Mutating a minibinder against a Methylobacterium helix-turn-helix transcriptional regulator

Target, possibly a single domain of the regulator: MTPAQCRAGRALIDLSVTDLASKVGLDVALVRDFENGLNDPPSGTIEALRSALMTGGVIFTDGDSAGVRLGHKNGDEGTRLGELNTENDR

Starting binder: SAELEREARRILRLMRRIARRASKEFPGVRAEVESVLLSPGDDDYLVIINVYDDDGNQVEDGREPFPVAEDNSDAVVARRGRAFVRLLLRAAQ

Here is the predicted structure of the unmutated complex.
């Protein structure tokens, strides 16, 4: 998980840096510095952040197309994620 | 800044062409680029991509970050953008 994917994943599920840090039991400054490319935390710490975002529904895309997605097709019609106010074209 | 907003619009136009072209390859689904936003702190051009089925239901919500500090030439955006859009379209089928 890259810093850019962490920022995008939080935006996808509407989490603050503080919310993500709280969910993982990390210092807010550590998560902020990771997202700004200002530190190099252990891989286990990055994996904990990634797992917290995955628990929130974030799916990571790796390789040449590194990004994030939130899938809606997996068998549960009760999810109203389409109610997020997505803006039309600029 | 006006410079970053101009770059975001350039990326938006390119990504919309990519999404339209790629959608022709995947029957029953279509990808649309909703917007390109500057993320908080101006760290990324965040490309927001939705995938819809033939009934108009949203079946994917994707976001591809292009870090402002990195090379975001048309060639880089086209390669990364096409790969991401195709991944979303494939996941939607």
């Amino acid at each position: 998980m890259t810093p850019a994917q962490c920022r995008a994943g939080r935006a996808l599920i509407d989490l603050s840096v503080t919310d993500l840090a709280s969910k993982v039991g990390l210092d807010v400054a550590l998560v902020r510095d990771f997202e700004n490319g200002l530190n190099d935390p252990p891989s286990g710490t990055i994996e904990a952040l990634r797992s917290a975002l995955m628990t929130g529904g974030v799916i990571f895309t790796d390789g040449d197309s590194a990004g994030v997605r939130l899938g809606h097709k997996n068998g549960d019609e009760g999810t109203r994620l389409g109610e997020l106010n997505t803006e039309n074209d600029r | 800044s006006a410079e970053l907003e101009r770059e975001a619009r350039r990326i938006l136009r390119l990504m919309r062409r990519i999404a339209r072209r790629a959608s022709k390859e995947f029957p029953g689904v279509r990808a649309e680029v909703e917007s390109v936003l500057l993320s908080p702190g101006d760290d990324d051009y965040l490309v927001i991509i939705n995938v819809y089925d033939d009934d108009g239901n949203q079946v994917e919500d994707g976001r591809e970050p292009f870090p402002v500090a990195e090379d975001n030439s048309d060639a880089v955006v086209a390669r990364r953008g096409r790969a991401f859009v195709r991944l979303l379209l494939r996941a939607a089928q």

The site combines a helical patch of the target (A4, R7, A8, A11, L12) with a strand (G67 to L70) and its surroundings. The binder's third strand pairs with that strand, its second strand meets the helical patch, and its second helix lies over target T61, S65 and R69. All structures and outcomes here are computed predictions, untested by experiment. Each mutant alters the running best, initially the starting binder.

What comes of D to H at position 43 with D to R at position 61? Binder D43, in a loop, rests on target R7, and D61 shares a backbone hydrogen bond with target L70.

Prediction: The pair is highly damaging. No reliable binding arrangement emerges, so contacts cannot explain why.

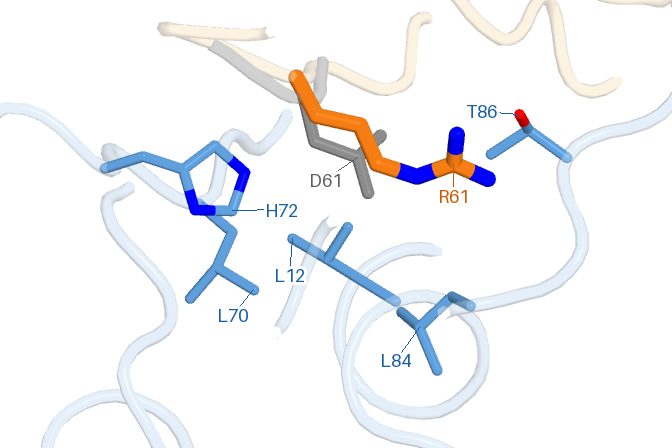
D to R at position 61, overlaid on the earlier pose near target L12, L70 and H72, with the old side chain gray, the new orange and target residues blue. Throughout, dashed lines are the polar contacts of just the one model drawn; the text follows the consensus of the predictions, so the two can differ.

What about E to D at position 34 with A to M at position 91? Binder E34, on the first strand, has no consistent target partner, and A91 grazes target R69 and K73.

Prediction: This mutant is far inferior by the score. Its placement is uncertain, and either mutation could be responsible.

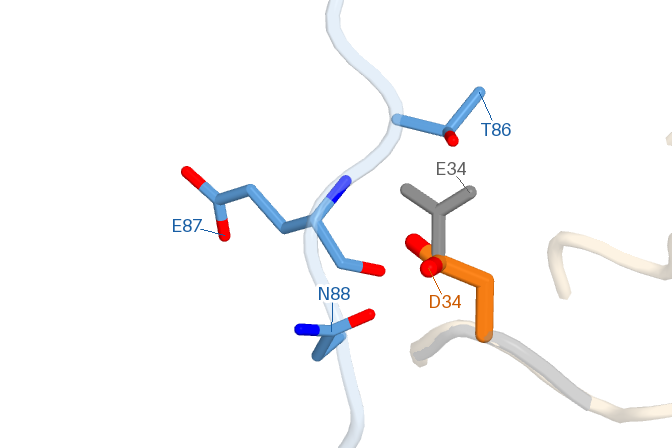
E to D at position 34, overlaid near target T86, E87 and N88.

How does P to F at position 65 fare with A to D at position 91? Binder P65 sits against target A4 and A8, while A91 is at the interface's edge.

Prediction: The combination is damaging. The complex is poorly defined, though a large ring may fit badly against the two alanines.

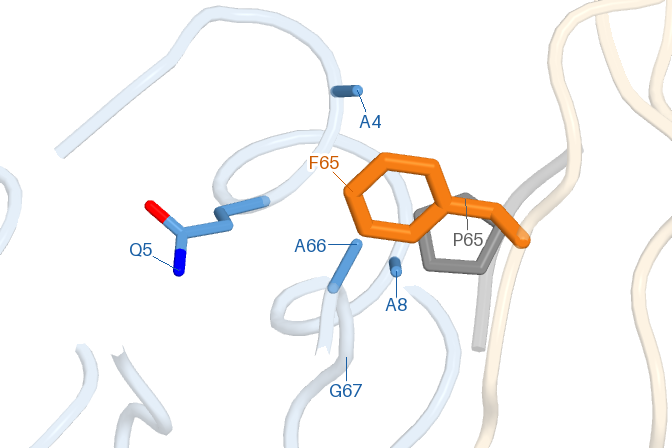
P to F at position 65, near target A4, Q5 and A8.

What does E to Q at position 60 do? Binder E60, on the third strand, lies against target R69 and forms a salt bridge with it.

Prediction: It is severely damaging, leaving no dependable pose. Glutamine is similar in size but neutral, which suggests that the charge matters.

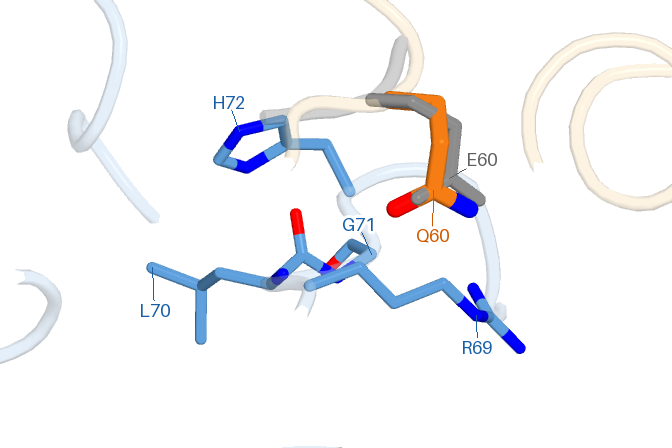
E to Q at position 60, overlaid near target R69 to H72.

And L to Y at position 88? This leucine in the binder's second helix leans on target R69.

Prediction: Tyrosine is far inferior by the score. Docking is unresolved, but the bulkier ring may crowd the arginine.

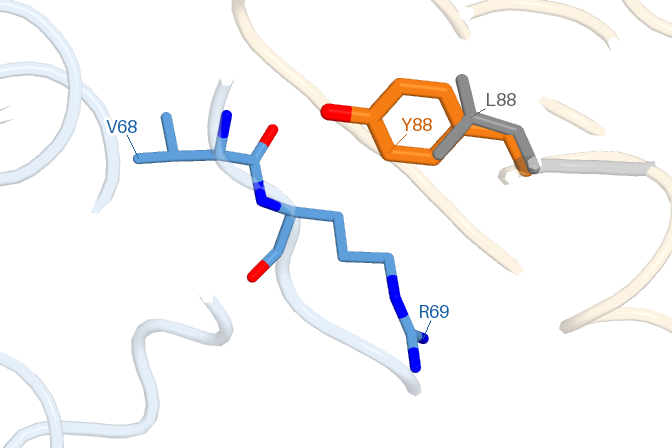
L to Y at position 88, overlaid near target V68 and R69.

What follows from E to R at position 34 with D to E at position 43? Of the two original residues, only D43 has a steady contact, with target R7.

Prediction: Together they are very damaging. Without a trustworthy pose, the charge reversal and the longer acid both remain suspects.

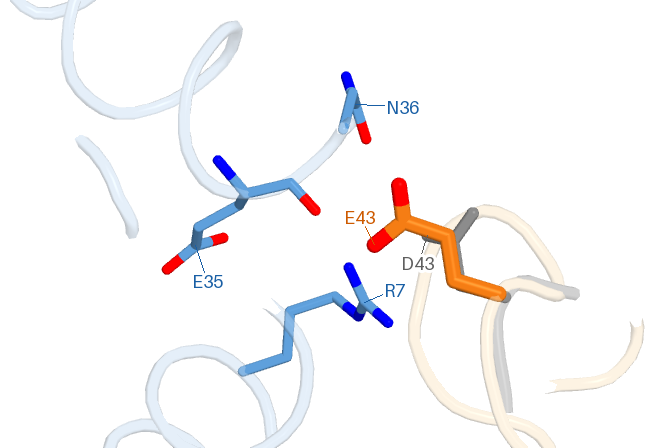
D to E at position 43, overlaid near target R7, E35 and N36.

How about E to T at position 34 with G to Q at position 62? Binder E34 lacks a regular partner, and G62, in the pairing strand, skims target V68 and R69.

Prediction: The mutant is much inferior by the score and cannot be placed reliably. There may be little room for a side chain at position 62.

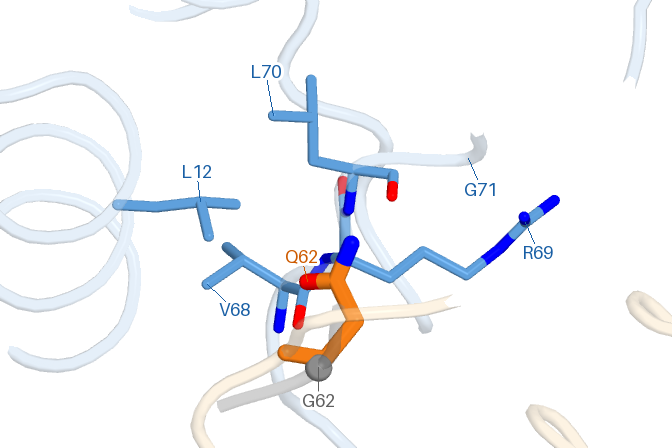
G to Q at position 62, overlaid near target L12, V68 and R69.

What happens with D to T at position 43 and R to I at position 63? Binder D43 meets target R7, while R63 touches target L12 and hydrogen-bonds to the backbones of A11 and V68.

Prediction: The pair is tolerated, scoring about the same, and is not kept. Binder I63 covers target A8, A11 and L12 and retains the V68 bond. However, T43 only brushes target R7 and N36, and binder V59 loses its backbone bond to target H72. Gains and losses may cancel.

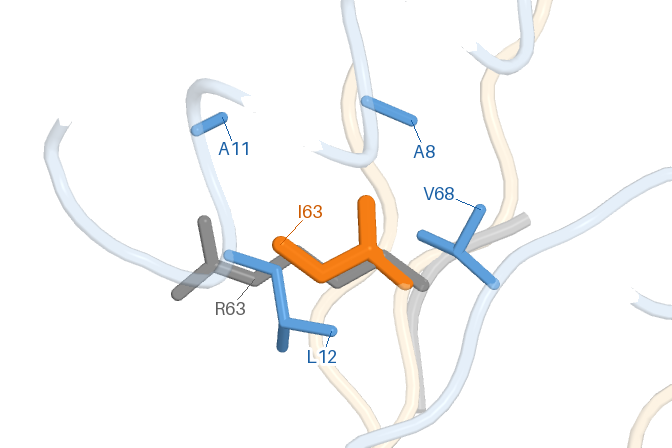
R to I at position 63, near target A8, A11, L12 and V68.

What of R to K at position 16 with E to P at position 64? Binder R16, in the first helix, makes no lasting target contact, and E64 lightly touches target S65 and A66.

Prediction: This is strongly damaging, with no clear binding mode. Proline lacks a backbone NH and could disturb the third strand, though its effect is not isolated.

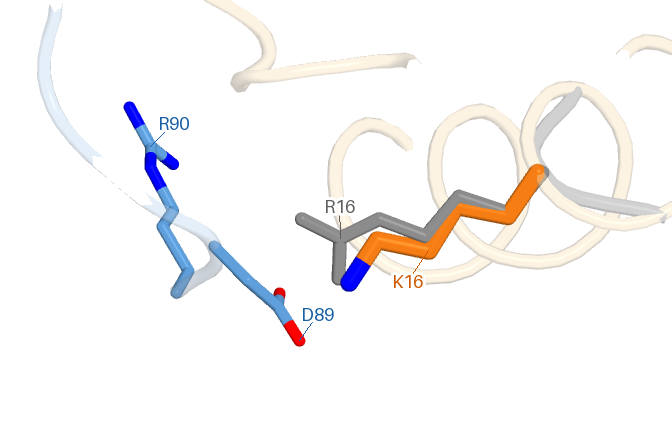
R to K at position 16, overlaid near target D89 and R90.

What does D to R at position 61 do alone? The binder's aspartate pairs with target L70 through its backbone.

Prediction: It is far inferior by the score. No credible complex is available to explain the drop.

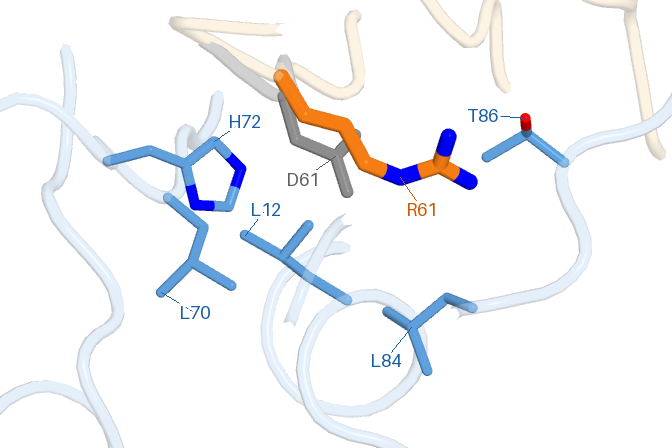
D to R at position 61, overlaid near target L12, L70 and H72.

How do L to E at position 37 and F to T at position 84 fare? Binder L37, on the first strand, has no stable target contact, whereas F84, in the second helix, covers target T61, S65 and G67.

Prediction: They are heavily damaging, and the pose is uncertain. Losing the broad aromatic surface is one plausible cause.

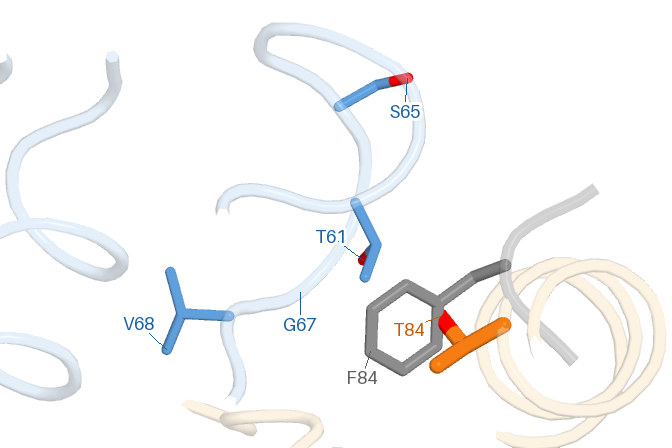
F to T at position 84, near target T61, S65, G67 and V68.

And E to I at position 34 with A to L at position 83? Binder E34 has no fixed partner, and A83 just reaches target S65.

Prediction: The result is far inferior by the score, with contacts too uncertain to give a reason. The starting binder remains the running best.

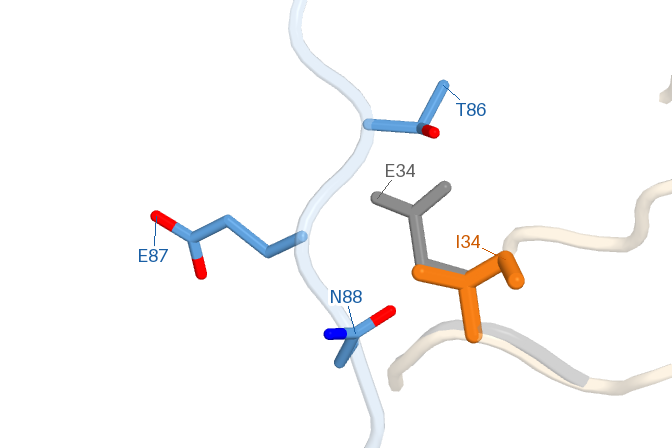
E to I at position 34, overlaid near target T86, E87 and N88.

What comes of D to R at position 61 with R to I at position 63? The original residues pair with the backbones of target L70 and V68, and R63 also contacts target A11 and L12.

Prediction: The pair is highly advantageous and becomes the running best. Both strand-pairing bonds persist, while R61 lies against target L12 and L70, and I63 against target A8, A11 and L12. Since R61 alone is damaging, its value depends on I63. Isoleucine favors strands and suits this nonpolar patch, so it may position the arginine's hydrocarbon stem to pack alongside it.

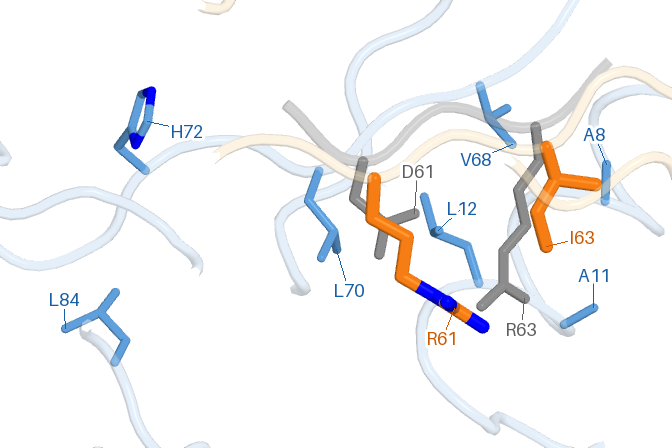
D to R at position 61 and R to I at position 63, near target A8, A11, L12, V68 and L70.

What does E to L at position 64 do? This third-strand glutamate grazes target S65 and A66.

Prediction: Leucine is superior by the score and is carried forward. It only skims target A66, but binder R79 now packs against target D64, and binder R80 bonds to the backbone of target A66. Binder E60 loses its packing on target R69. The benefit may be indirect, through a better-seated second helix.

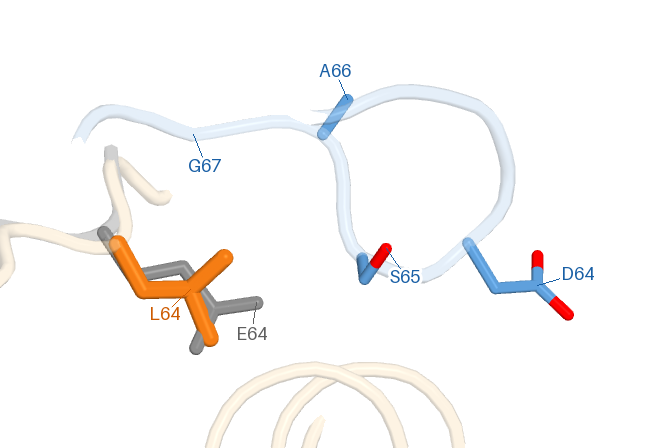
E to L at binder position 64, near target D64 to G67.

What about R to Q at position 61 with F to D at position 84? In the running best, R61 touches target L12 and pairs with L70, while F84 covers target S65, G67 and V68.

Prediction: This is severely damaging. Binder Q61 keeps the backbone bond but leaves target L12, and R79 stops packing on target D64. Binder D84 hydrogen-bonds to target T61 and S65, and binder L64 and R80 also reach that serine. The new contacts apparently cannot replace the lost packing.

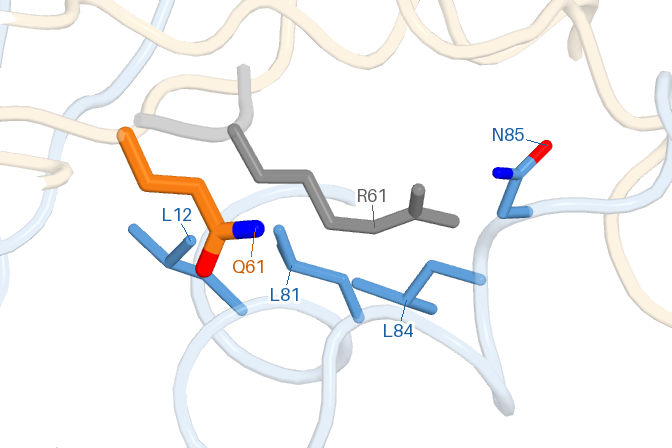
R to Q at position 61, near target L12, L81, L84 and N85.

How does L to F at position 46 fare with L to E at position 88? Binder L46, on the second strand, touches target A8, and L88 rests on target R69.

Prediction: The pair is advantageous, and both mutations are kept. Binder F46 spans target R7, A8 and A11, while E88 hardly reaches target R69. The ring's wider coverage may explain the gain, but neither mutation is tested alone.

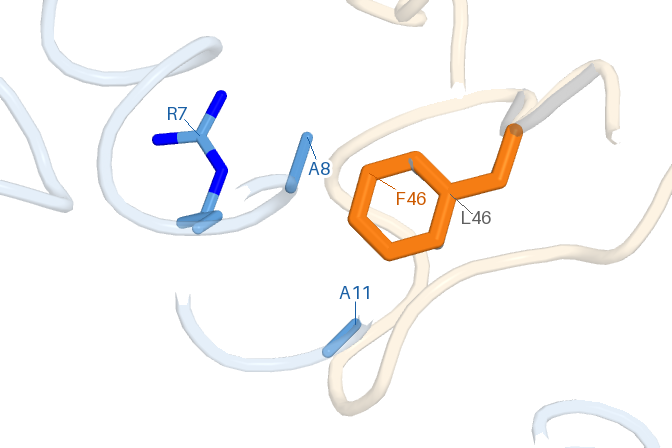
L to F at position 46, with the old binder overlaid on the new pose, near target R7, A8 and A11.

What does F to E at position 84 do? The binder's ring lies over target S65, G67 and V68.

Prediction: Glutamate is far inferior by the score and gives no convincing pose. As with threonine and aspartate, a polar side chain probably cannot match the ring's flat packing.

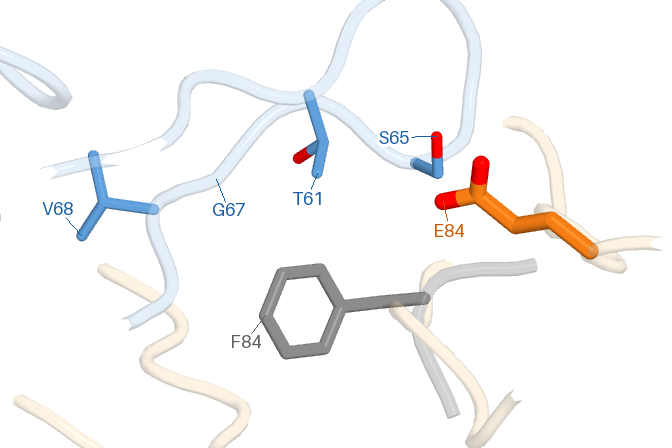
F to E at position 84, overlaid near target T61, S65, G67 and V68.

The overall best carries F46, R61, I63, L64 and E88. It is far superior to the start by the score, and its interface is confidently modelled.

Final binder: SAELEREARRILRLMRRIARRASKEFPGVRAEVESVLLSPGDDDYFVIINVYDDDGNQVERGILPFPVAEDNSDAVVARRGRAFVRLELRAAQ

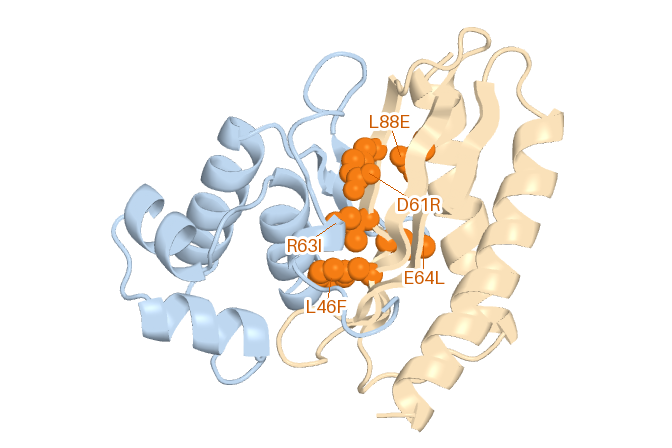
The final complex, with the target pale blue, the binder pale orange and side chains that differ from the start as orange spheres.

What does this target want from a binder? The predictions favor a strand whose positions 61 and 63 pair with the backbone of target L70 and V68. They favor nonpolar cover for the target's helical patch from binder F46, I63 and P65, joined by R61 when I63 is present. Leucine suits binder position 64, and phenylalanine suits 84. Around these, binder D44, E60 and R79 form salt bridges with target R7, R69 and D64, respectively. The predictions argue against neutralizing position 60, placing tyrosine at 88, introducing R61 without I63, or exchanging the ring at 84 for a polar side chain.